# Redesigning an antibody against an SsgA family protein

The target is an SsgA family regulator of sporulation and cell division from Pseudonocardiaceae.

Target sequence: MTPHRVMVPVWAELLDTSGEVIELAPLKVVVRYRADDPYAVGLDFEVGSDVWVCWLLARDLLAAGLALTPRSENEVGDGDVVIRPDRDLPWRVWIELSSPSGTGCYAFKRDTLAEILATTEALVPRGSESGRIDWDHEIAVLGGEAA

The starting antibody Fv: VH: QVQLQESGPGLVKPSETLSLTCTVSGGSIGLGGFHWGWIRQPPGKGLEWIGSIDYEEKTYYNPSLKSRVTISVDTSKNQFSLKMNSMTAADTAVYYCARLLELIDESQSDRFSPFVLYWGQGTLVTVSS VL: QSALTQPPSVSGAPGQRVAISCTGSSANIGAGDDVHWYQQLPRTAPKLLIYGNDERASGVPDRFSGSQSGTSASLVITGLQPEDEADYFCQSTGENGYTLVFGTGTKVTVL

Predicted complex (target, then binder):
Amino acid sequence: MTPHRVMVPVWAELLDTSGEVIELAPLKVVVRYRADDPYAVGLDFEVGSDVWVCWLLARDLLAAGLALTPRSENEVGDGDVVIRPDRDLPWRVWIELSSPSGTGCYAFKRDTLAEILATTEALVPRGSESGRIDWDHEIAVLGGEAA
Amino acid sequence: QVQLQESGPGLVKPSETLSLTCTVSGGSIGLGGFHWGWIRQPPGKGLEWIGSIDYEEKTYYNPSLKSRVTISVDTSKNQFSLKMNSMTAADTAVYYCARLLELIDESQSDRFSPFVLYWGQGTLVTVSS
Amino acid sequence: QSALTQPPSVSGAPGQRVAISCTGSSANIGAGDDVHWYQQLPRTAPKLLIYGNDERASGVPDRFSGSQSGTSASLVITGLQPEDEADYFCQSTGENGYTLVFGTGTKVTVL
Repeated sequence: MTPHRVMVPVWAELLDTSGEVIELAPLKVVVRYRADDPYAVGLDFEVGSDVWVCWLLARDLLAAGLALTPRSENEVGDGDVVIRPDRDLPWRVWIELSSPSGTGCYAFKRDTLAEILATTEALVPRGSESGRIDWDHEIAVLGGEAA
Repeated sequence: QVQLQESGPGLVKPSETLSLTCTVSGGSIGLGGFHWGWIRQPPGKGLEWIGSIDYEEKTYYNPSLKSRVTISVDTSKNQFSLKMNSMTAADTAVYYCARLLELIDESQSDRFSPFVLYWGQGTLVTVSS
Repeated sequence: QSALTQPPSVSGAPGQRVAISCTGSSANIGAGDDVHWYQQLPRTAPKLLIYGNDERASGVPDRFSGSQSGTSASLVITGLQPEDEADYFCQSTGENGYTLVFGTGTKVTVL
């Protein structure tokens, strides 16, 4: 079976910590989803000509971030990924991505990400993701004990 | 949740032009990665794809219908439309608008497989004098 | 462009297994083009059932399964239920990669 994915190009703005746009032009981001990796959503940032930086987010983390009350100071996430609503603009949501080389903060349209999340849920409903994973194969790889 | 609703006349005279509009709610017609399509079904018969339009407004048409079909988008109204010229009795069908999604094969990055994620409710168009 | 051929009808009693073939060619299904399946209940719009050969859409029971082999695809319904009585259409892609090509359709009758 050949792996398949759905890809949705969107635009993001790179922000400083005060919410000011750092880049003059919006950044292209491709949102990826695969039914055979149903817990994750990929974000692929085009940072140069043919240069991409790729991130994986938990789909439930994205859902939790989008469910936060707009304009609140609440956030969800851990370690490398934090999602929060914009304090001033209810249609904006921030995704902050951290690596050893630095931290980037990116603004997305809330409704755009919500529509993509709904699309992934039409393909694989939340709460049923485990049924798309070949657990017998995964268990067999771990040393021959069948579940 | 994305919803699609067809609107237009239910009766068209032979040789006249069909004009249908699909109104999209709960989602943006301009969101990339999606196509917007028209599919028809004669009563008691199968499904026939008419054509599609992508977020860059590029159009794709069924070769058997291409000479008389035009699909367009109006982003300000979140709508897309079908015009089909020179209608005949053979064009009597239920017409569906559709939101299409592309499935991409990771082993061959240029191979795309569009499918219909959401269908409209359908509108019967009868061609009769 | 190649048509996709399906049997006009299949039938089974409740609880039985039915299979619906979708026959293409070496130029489409045999070349690895994906097959998608739609269910159309009486007097309703079709709805997505299977995408990417074998992935069930949201809300589709696991008694529905899809597969592809050679130049054909198959939809299997196990544990047939009265509500499965519907028309079923396969769909693949035409030569240019943007064309939707539907199968001829199969009526499933529950006896």

The site combines the target's N-terminal segment (M1 to V10), a helical stretch (T112 to L123), and nearby R34, A35, P125 and R132. Numbering runs sequentially along each chain, without an antibody scheme. Antibody residues are labelled heavy-chain or light-chain, and all others are the target's.

Every structure and binding change here comes from computation, not experiment. The starting design is the first lead.

## Trial 1: light-chain Y51M + S58L

Q: Light-chain Y51 contacts A35 and L123 and hydrogen-bonds to the L123 backbone. Light-chain S58 lies against A122 and P125, making a backbone hydrogen bond with A122. Can both go nonpolar?

A: Predicted affinity decreases sharply, and no reliable bound structure emerges. Methionine lacks tyrosine's ring and hydroxyl, and leucine may crowd the helix end.

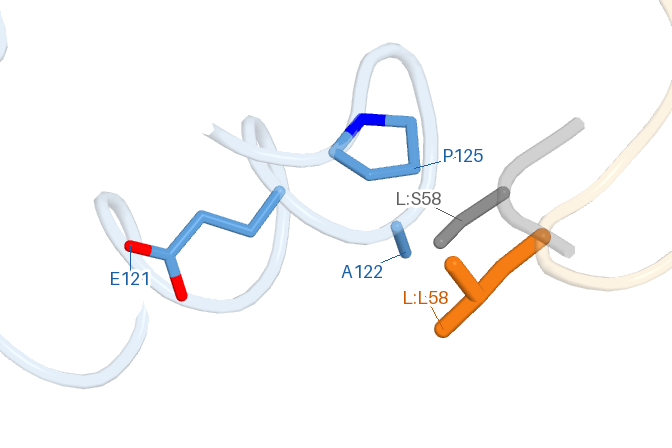
Light-chain S58L beside E121, A122 and P125, with the old side chain gray, the new one orange and target residues blue. Throughout, dashed lines are the polar contacts of just the one model drawn; a bond that most other predictions lack is treated as absent in the text.

## Trial 2: heavy-chain G32D + G33V + L101F + D105E

Q: The two glycines skim the strand around P9, heavy-chain L101 rests on V6 and L123, and heavy-chain D105 grazes T2 to H4. What do larger residues do?

A: The modelled interface deteriorates badly, leaving the complex uncertain. Crowding or lost loop flexibility could be responsible.

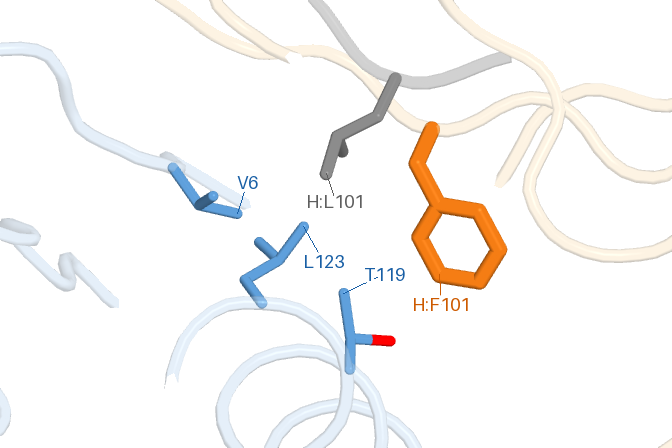
Heavy-chain L101F with V6, T119 and L123.

## Trial 3: heavy-chain H35K + I104V

Q: Heavy-chain H35 has no lasting target contact. Heavy-chain I104 pairs with the R5 backbone and leans on R5 and M7. How do lysine and valine fare?

A: Predicted affinity increases, making this the current lead. Valine keeps the backbone bond and M7 contact, while lysine stays off the target. The contacts don't explain the gain.

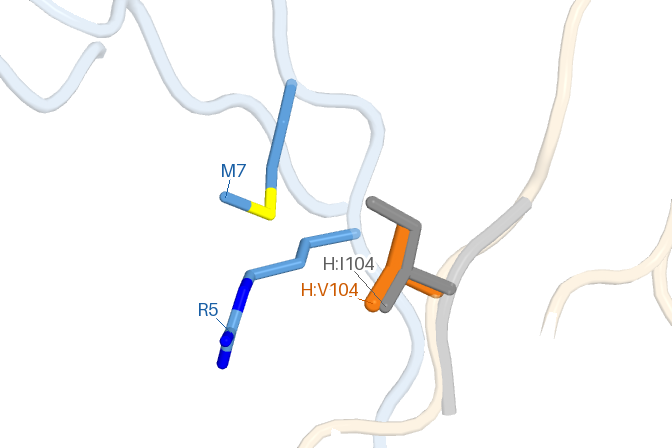
Heavy-chain I104V with R5 and M7.

## Trial 4: heavy-chain L101I + E106N

Q: Heavy-chain L101 spans V6 and L123. Heavy-chain E106 bonds to the P3 backbone and forms salt bridges with R5 and R34. What follows from an isomer and a neutral amide?

A: The pair is predicted to weaken binding. Isoleucine loses L123. Asparagine hydrogen-bonds to R5 but gives up both salt bridges and the backbone bond. Either set of losses could matter.

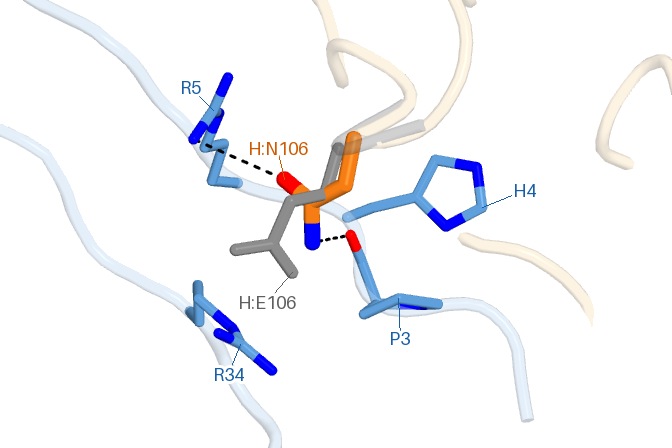
Heavy-chain E106N with P3, H4, R5 and R34.

## Trial 5: heavy-chain Y55N + light-chain Y51L

Q: Heavy-chain Y55 only brushes P9, whereas light-chain Y51 engages A35 and L123. Are these tyrosines replaceable?

A: This is a much poorer predicted binder, with no dependable placement. As in trial 1, losing the light-chain tyrosine's hydrogen bond is a plausible cause, though neither trial isolates it.

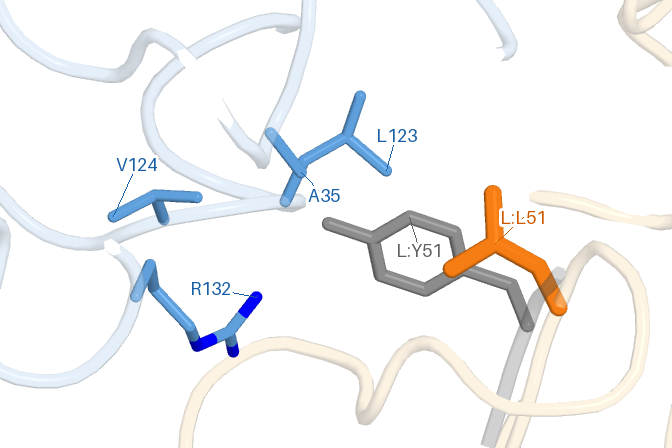
Light-chain Y51L with A35, L123, V124 and R132.

## Trial 6: heavy-chain F115Y + light-chain S58A

Q: Heavy-chain F115 touches L123, and light-chain S58 meets A122 and P125. What if one gains a hydroxyl and the other loses one?

A: Predicted affinity decreases steeply. Both keep their contacts, and light-chain Y51 gains a hydrogen bond to R132, but the backbone bonds to P3 and R5 vanish, as does light-chain D34's bond to H4. A small local change may shift the whole fit.

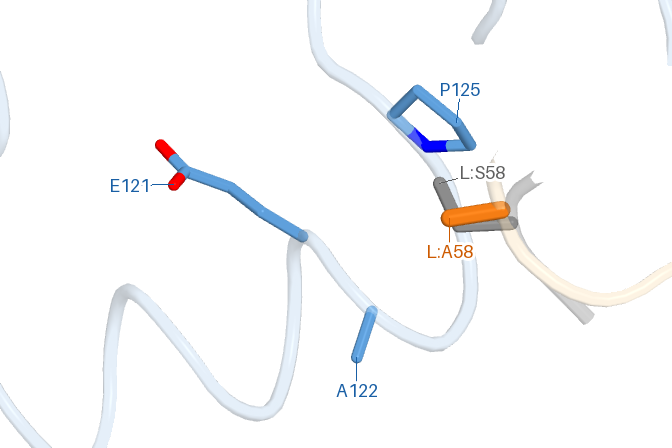
Light-chain S58A with E121, A122 and P125.

## Trial 7: heavy-chain L31W + F34Q + D105L + light-chain R56E

Q: Heavy-chain L31 contacts V8 and E115, heavy-chain F34 meets T119, and heavy-chain D105 touches T2. Light-chain R56 has a backbone-mediated hydrogen bond to R132. What happens when all four change?

A: The modelled interface deteriorates greatly. Tryptophan merely grazes W11, glutamine trades T119 for a hydrogen bond to E115, leucine makes only glancing contacts, and glutamate loses the R132 bond. New contacts elsewhere, at P9 and T119, apparently cannot compensate.

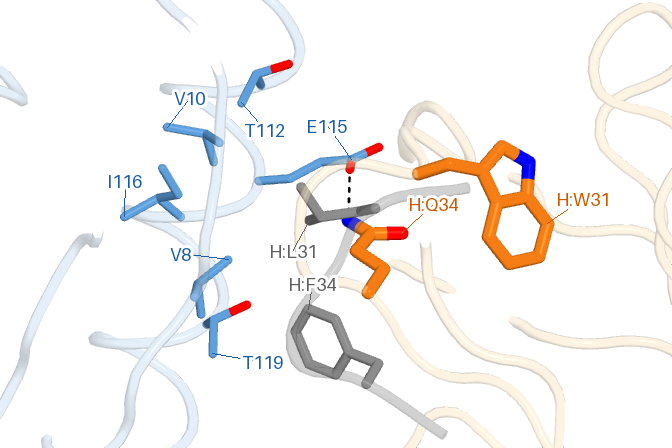
Heavy-chain L31W + F34Q with V8, V10, T112, E115, I116 and T119.

## Trial 8: heavy-chain G27A + F34G + Y55N + light-chain S58T

Q: Heavy-chain G27 and Y55 lightly touch E115 and P9, respectively. Heavy-chain F34 covers T119, and light-chain S58 bonds to A122. How does this combination do?

A: It is predicted to weaken binding severely, and its position is unresolved. Removing the ring over T119 is one suspect among four.

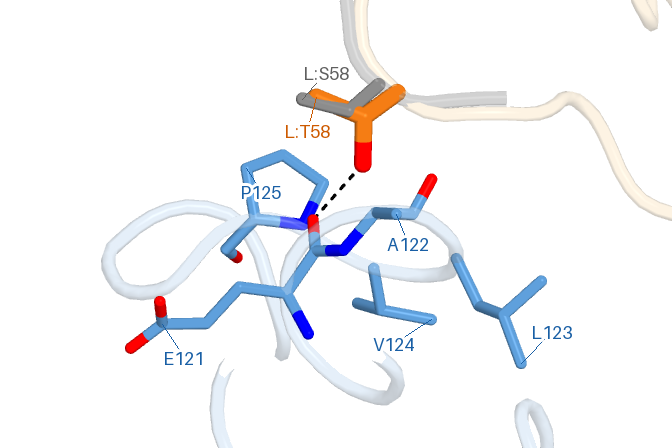
Light-chain S58T with E121, A122, L123, V124 and P125.

## Trial 9: heavy-chain Y55P + L103I

Q: Heavy-chain Y55 skims P9, and heavy-chain L103 sits against H4. What do proline and isoleucine bring?

A: A far poorer predicted binder results. Proline has no stable target contact, isoleucine only grazes H4 and its neighbours, and the backbone bonds to P3 and R5 disappear. Branching nearer the backbone may disturb CDR-H3's alignment with the target strand.

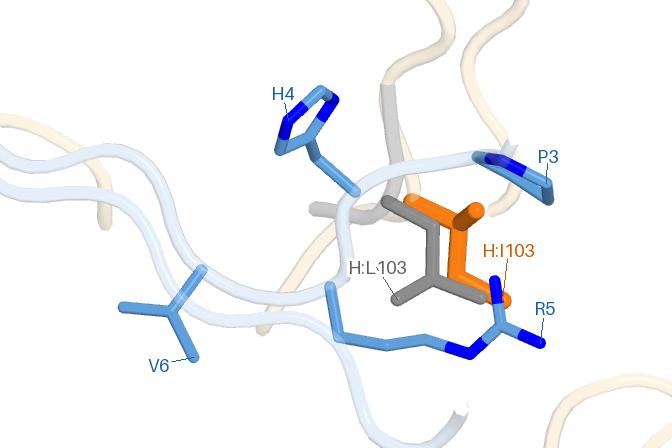
Heavy-chain L103I with P3, H4, R5 and V6.

## Trial 10: heavy-chain F115N + light-chain D54T

Q: Heavy-chain F115 rests against L123, while light-chain D54 just reaches M1. Will small polar residues serve?

A: Predicted affinity decreases dramatically, with no trustworthy complex. Asparagine is probably a poor partner for hydrophobic L123, although both substitutions may contribute.

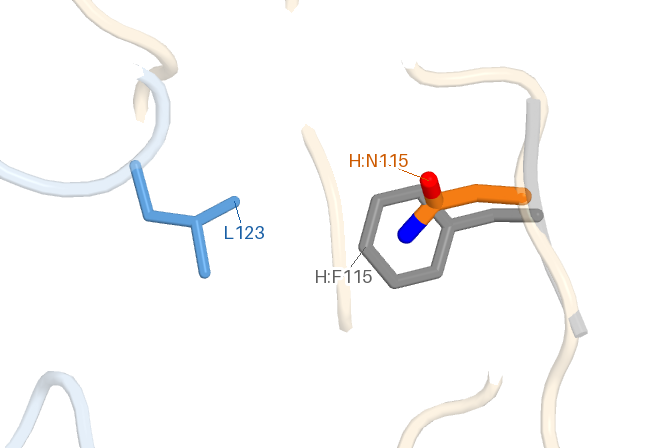
Heavy-chain F115N with L123.

## Trial 11: heavy-chain V104I + light-chain G30E

Q: Heavy-chain V104 bonds to the R5 backbone and contacts M7. Light-chain G30 makes no consistent contact. What does restoring isoleucine alongside a new glutamate do?

A: Predicted affinity is essentially unchanged, so the current lead stays. Isoleucine makes the same contacts and glutamate adds none, suggesting that either beta-branched residue suits this spot.

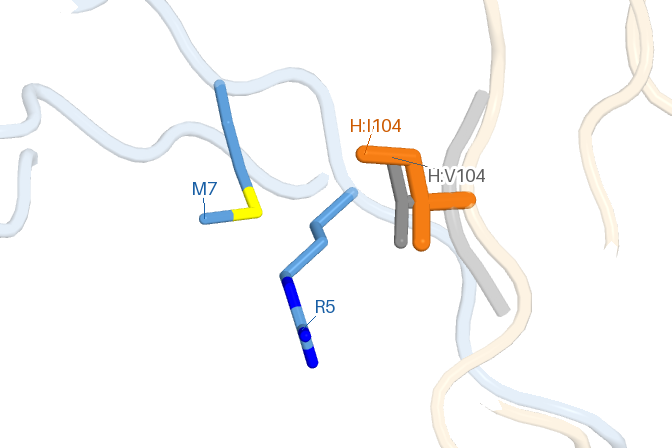
Heavy-chain V104I with R5 and M7.

## Trial 12: heavy-chain G27H + E102D + V104M + D105Q

Q: Heavy-chain G27 brushes E115, and heavy-chain E102 skims R5 and V6. Heavy-chain V104 engages R5 and M7, and heavy-chain D105 meets T2. Can they change together?

A: The modelled interface deteriorates drastically, without a credible bound arrangement. Three substitutions close together in CDR-H3 may upset its strand pairing.

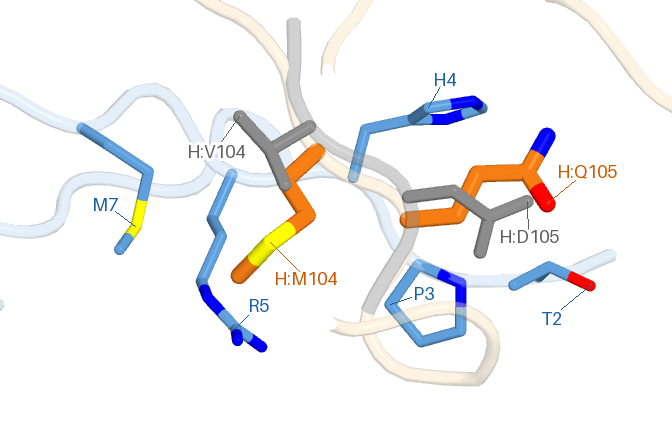
Heavy-chain V104M + D105Q with T2, P3, H4, R5 and M7.

## Trial 13: heavy-chain D105S + E106D + light-chain T93S + Y98E

Q: Heavy-chain D105 touches T2, and heavy-chain E106 engages P3, R5 and R34. Neither light-chain residue contacts the target steadily. What do smaller side chains do?

A: The modelled interface improves, and all four join the current lead. Aspartate keeps both salt bridges and the P3 bond, while heavy-chain S105 adds a backbone-mediated hydrogen bond to R5. That arginine also gains a salt bridge from heavy-chain D110 and contact with heavy-chain V104. The light-chain pair stays off the target, and light-chain Y51 loses A35. Fuller engagement of R5 likely helps, though no substitution is isolated.

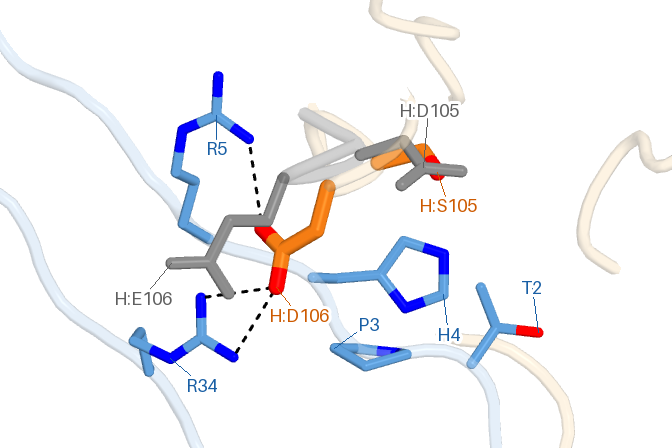
Heavy-chain E106D + D105S with T2, P3, H4, R5 and R34.

## Trial 14: heavy-chain S28T + V104L

Q: Heavy-chain S28 has a backbone-mediated hydrogen bond to E115, and heavy-chain V104 contacts R5 and M7. Is there room for an extra carbon in each?

A: This variant is a poorer predicted binder. Both hydrogen bonds survive, but leucine loses M7 and heavy-chain D110 loses its salt bridge to R5. Those losses seem to outweigh new contacts at P9, T112 and T119.

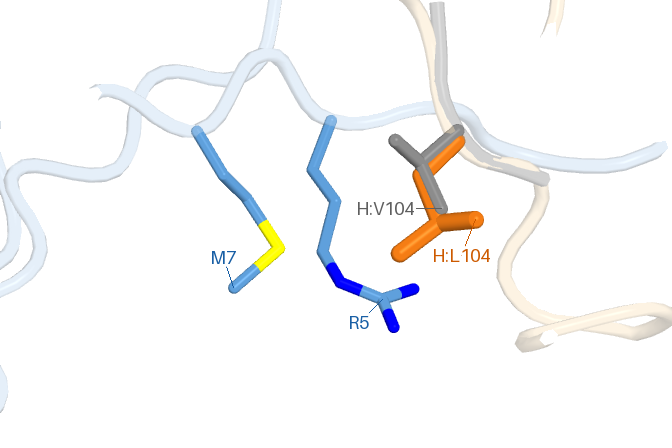
Heavy-chain V104L with R5 and M7.

## Trial 15: heavy-chain G33E + L101F

Q: Heavy-chain G33 grazes M7 and P9, while heavy-chain L101 contacts V6 and L123. How do glutamate and phenylalanine fit?

A: They are predicted to weaken binding greatly, and no convincing complex forms. Trial 2 also enlarged both positions, so space may be tight at either.

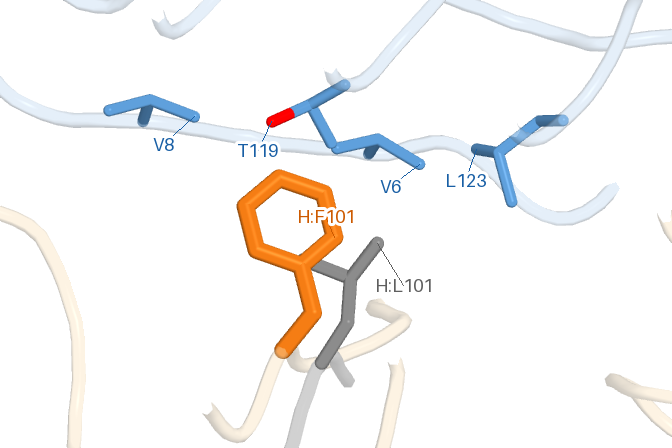
Heavy-chain L101F with V6, V8, T119 and L123.

## Trial 16: heavy-chain W36S + E57G

Q: Neither residue keeps up a contact with the target. Does shrinking them matter?

A: Predicted affinity increases, and both enter the current lead. Neither replacement contacts the target steadily, so the effect may be indirect, perhaps through loop positioning.

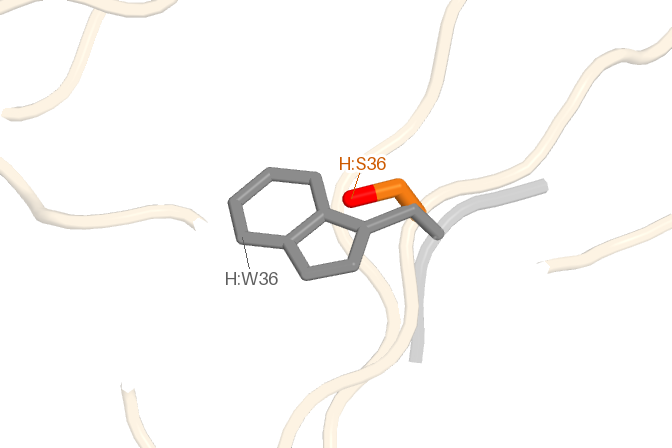
Heavy-chain W36S, with no target residue near enough to draw.

## The final design

The best design is trial 16's, carrying heavy-chain H35K + W36S + E57G + I104V + D105S + E106D and light-chain T93S + Y98E. It is a far better predicted binder than the start, with a confidently modelled interface.

Final sequence: VH: QVQLQESGPGLVKPSETLSLTCTVSGGSIGLGGFKSGWIRQPPGKGLEWIGSIDYEGKTYYNPSLKSRVTISVDTSKNQFSLKMNSMTAADTAVYYCARLLELVSDSQSDRFSPFVLYWGQGTLVTVSS VL: QSALTQPPSVSGAPGQRVAISCTGSSANIGAGDDVHWYQQLPRTAPKLLIYGNDERASGVPDRFSGSQSGTSASLVITGLQPEDEADYFCQSSGENGETLVFGTGTKVTVL

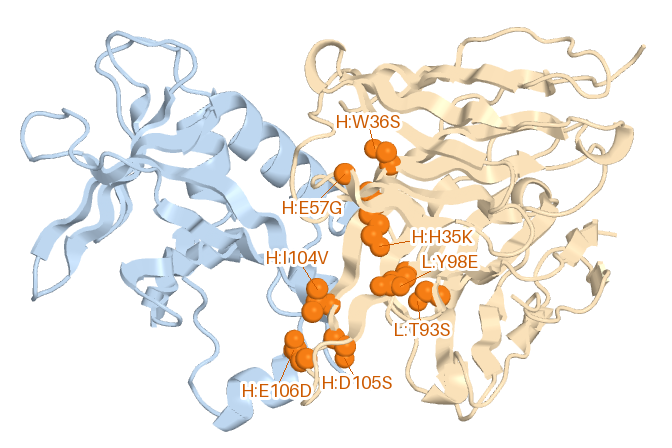
The final complex, with the target pale blue, the binder pale orange and side chains that differ from the start as orange spheres.

## What this target wants

Along the N-terminal strand, the predictions favor CDR-H3 backbone pairing with P3 and R5. They favor leucine at heavy-chain 103 against H4, valine or isoleucine at heavy-chain 104 against M7, and serine at heavy-chain 105. Acidic heavy-chain 106 complements R5 and R34, with heavy-chain D110 also meeting R5.

On the helix, they favor hydrophobic cover of T119 and L123 by heavy-chain F34, L101 and F115, with heavy-chain L31 bridging V8 and E115. Light-chain Y51 and S58 supply hydrogen bonds at the helix end. Two salt bridges go untested but persist: heavy-chain R99 with E115, and light-chain E55 with R132.

The predictions argue against enlarging heavy-chain G33 and L101 together, neutralizing heavy-chain 106, removing the contacting aromatic rings, or replacing light-chain S58. Because substitutions always came in groups, these preferences remain inferences at any single position.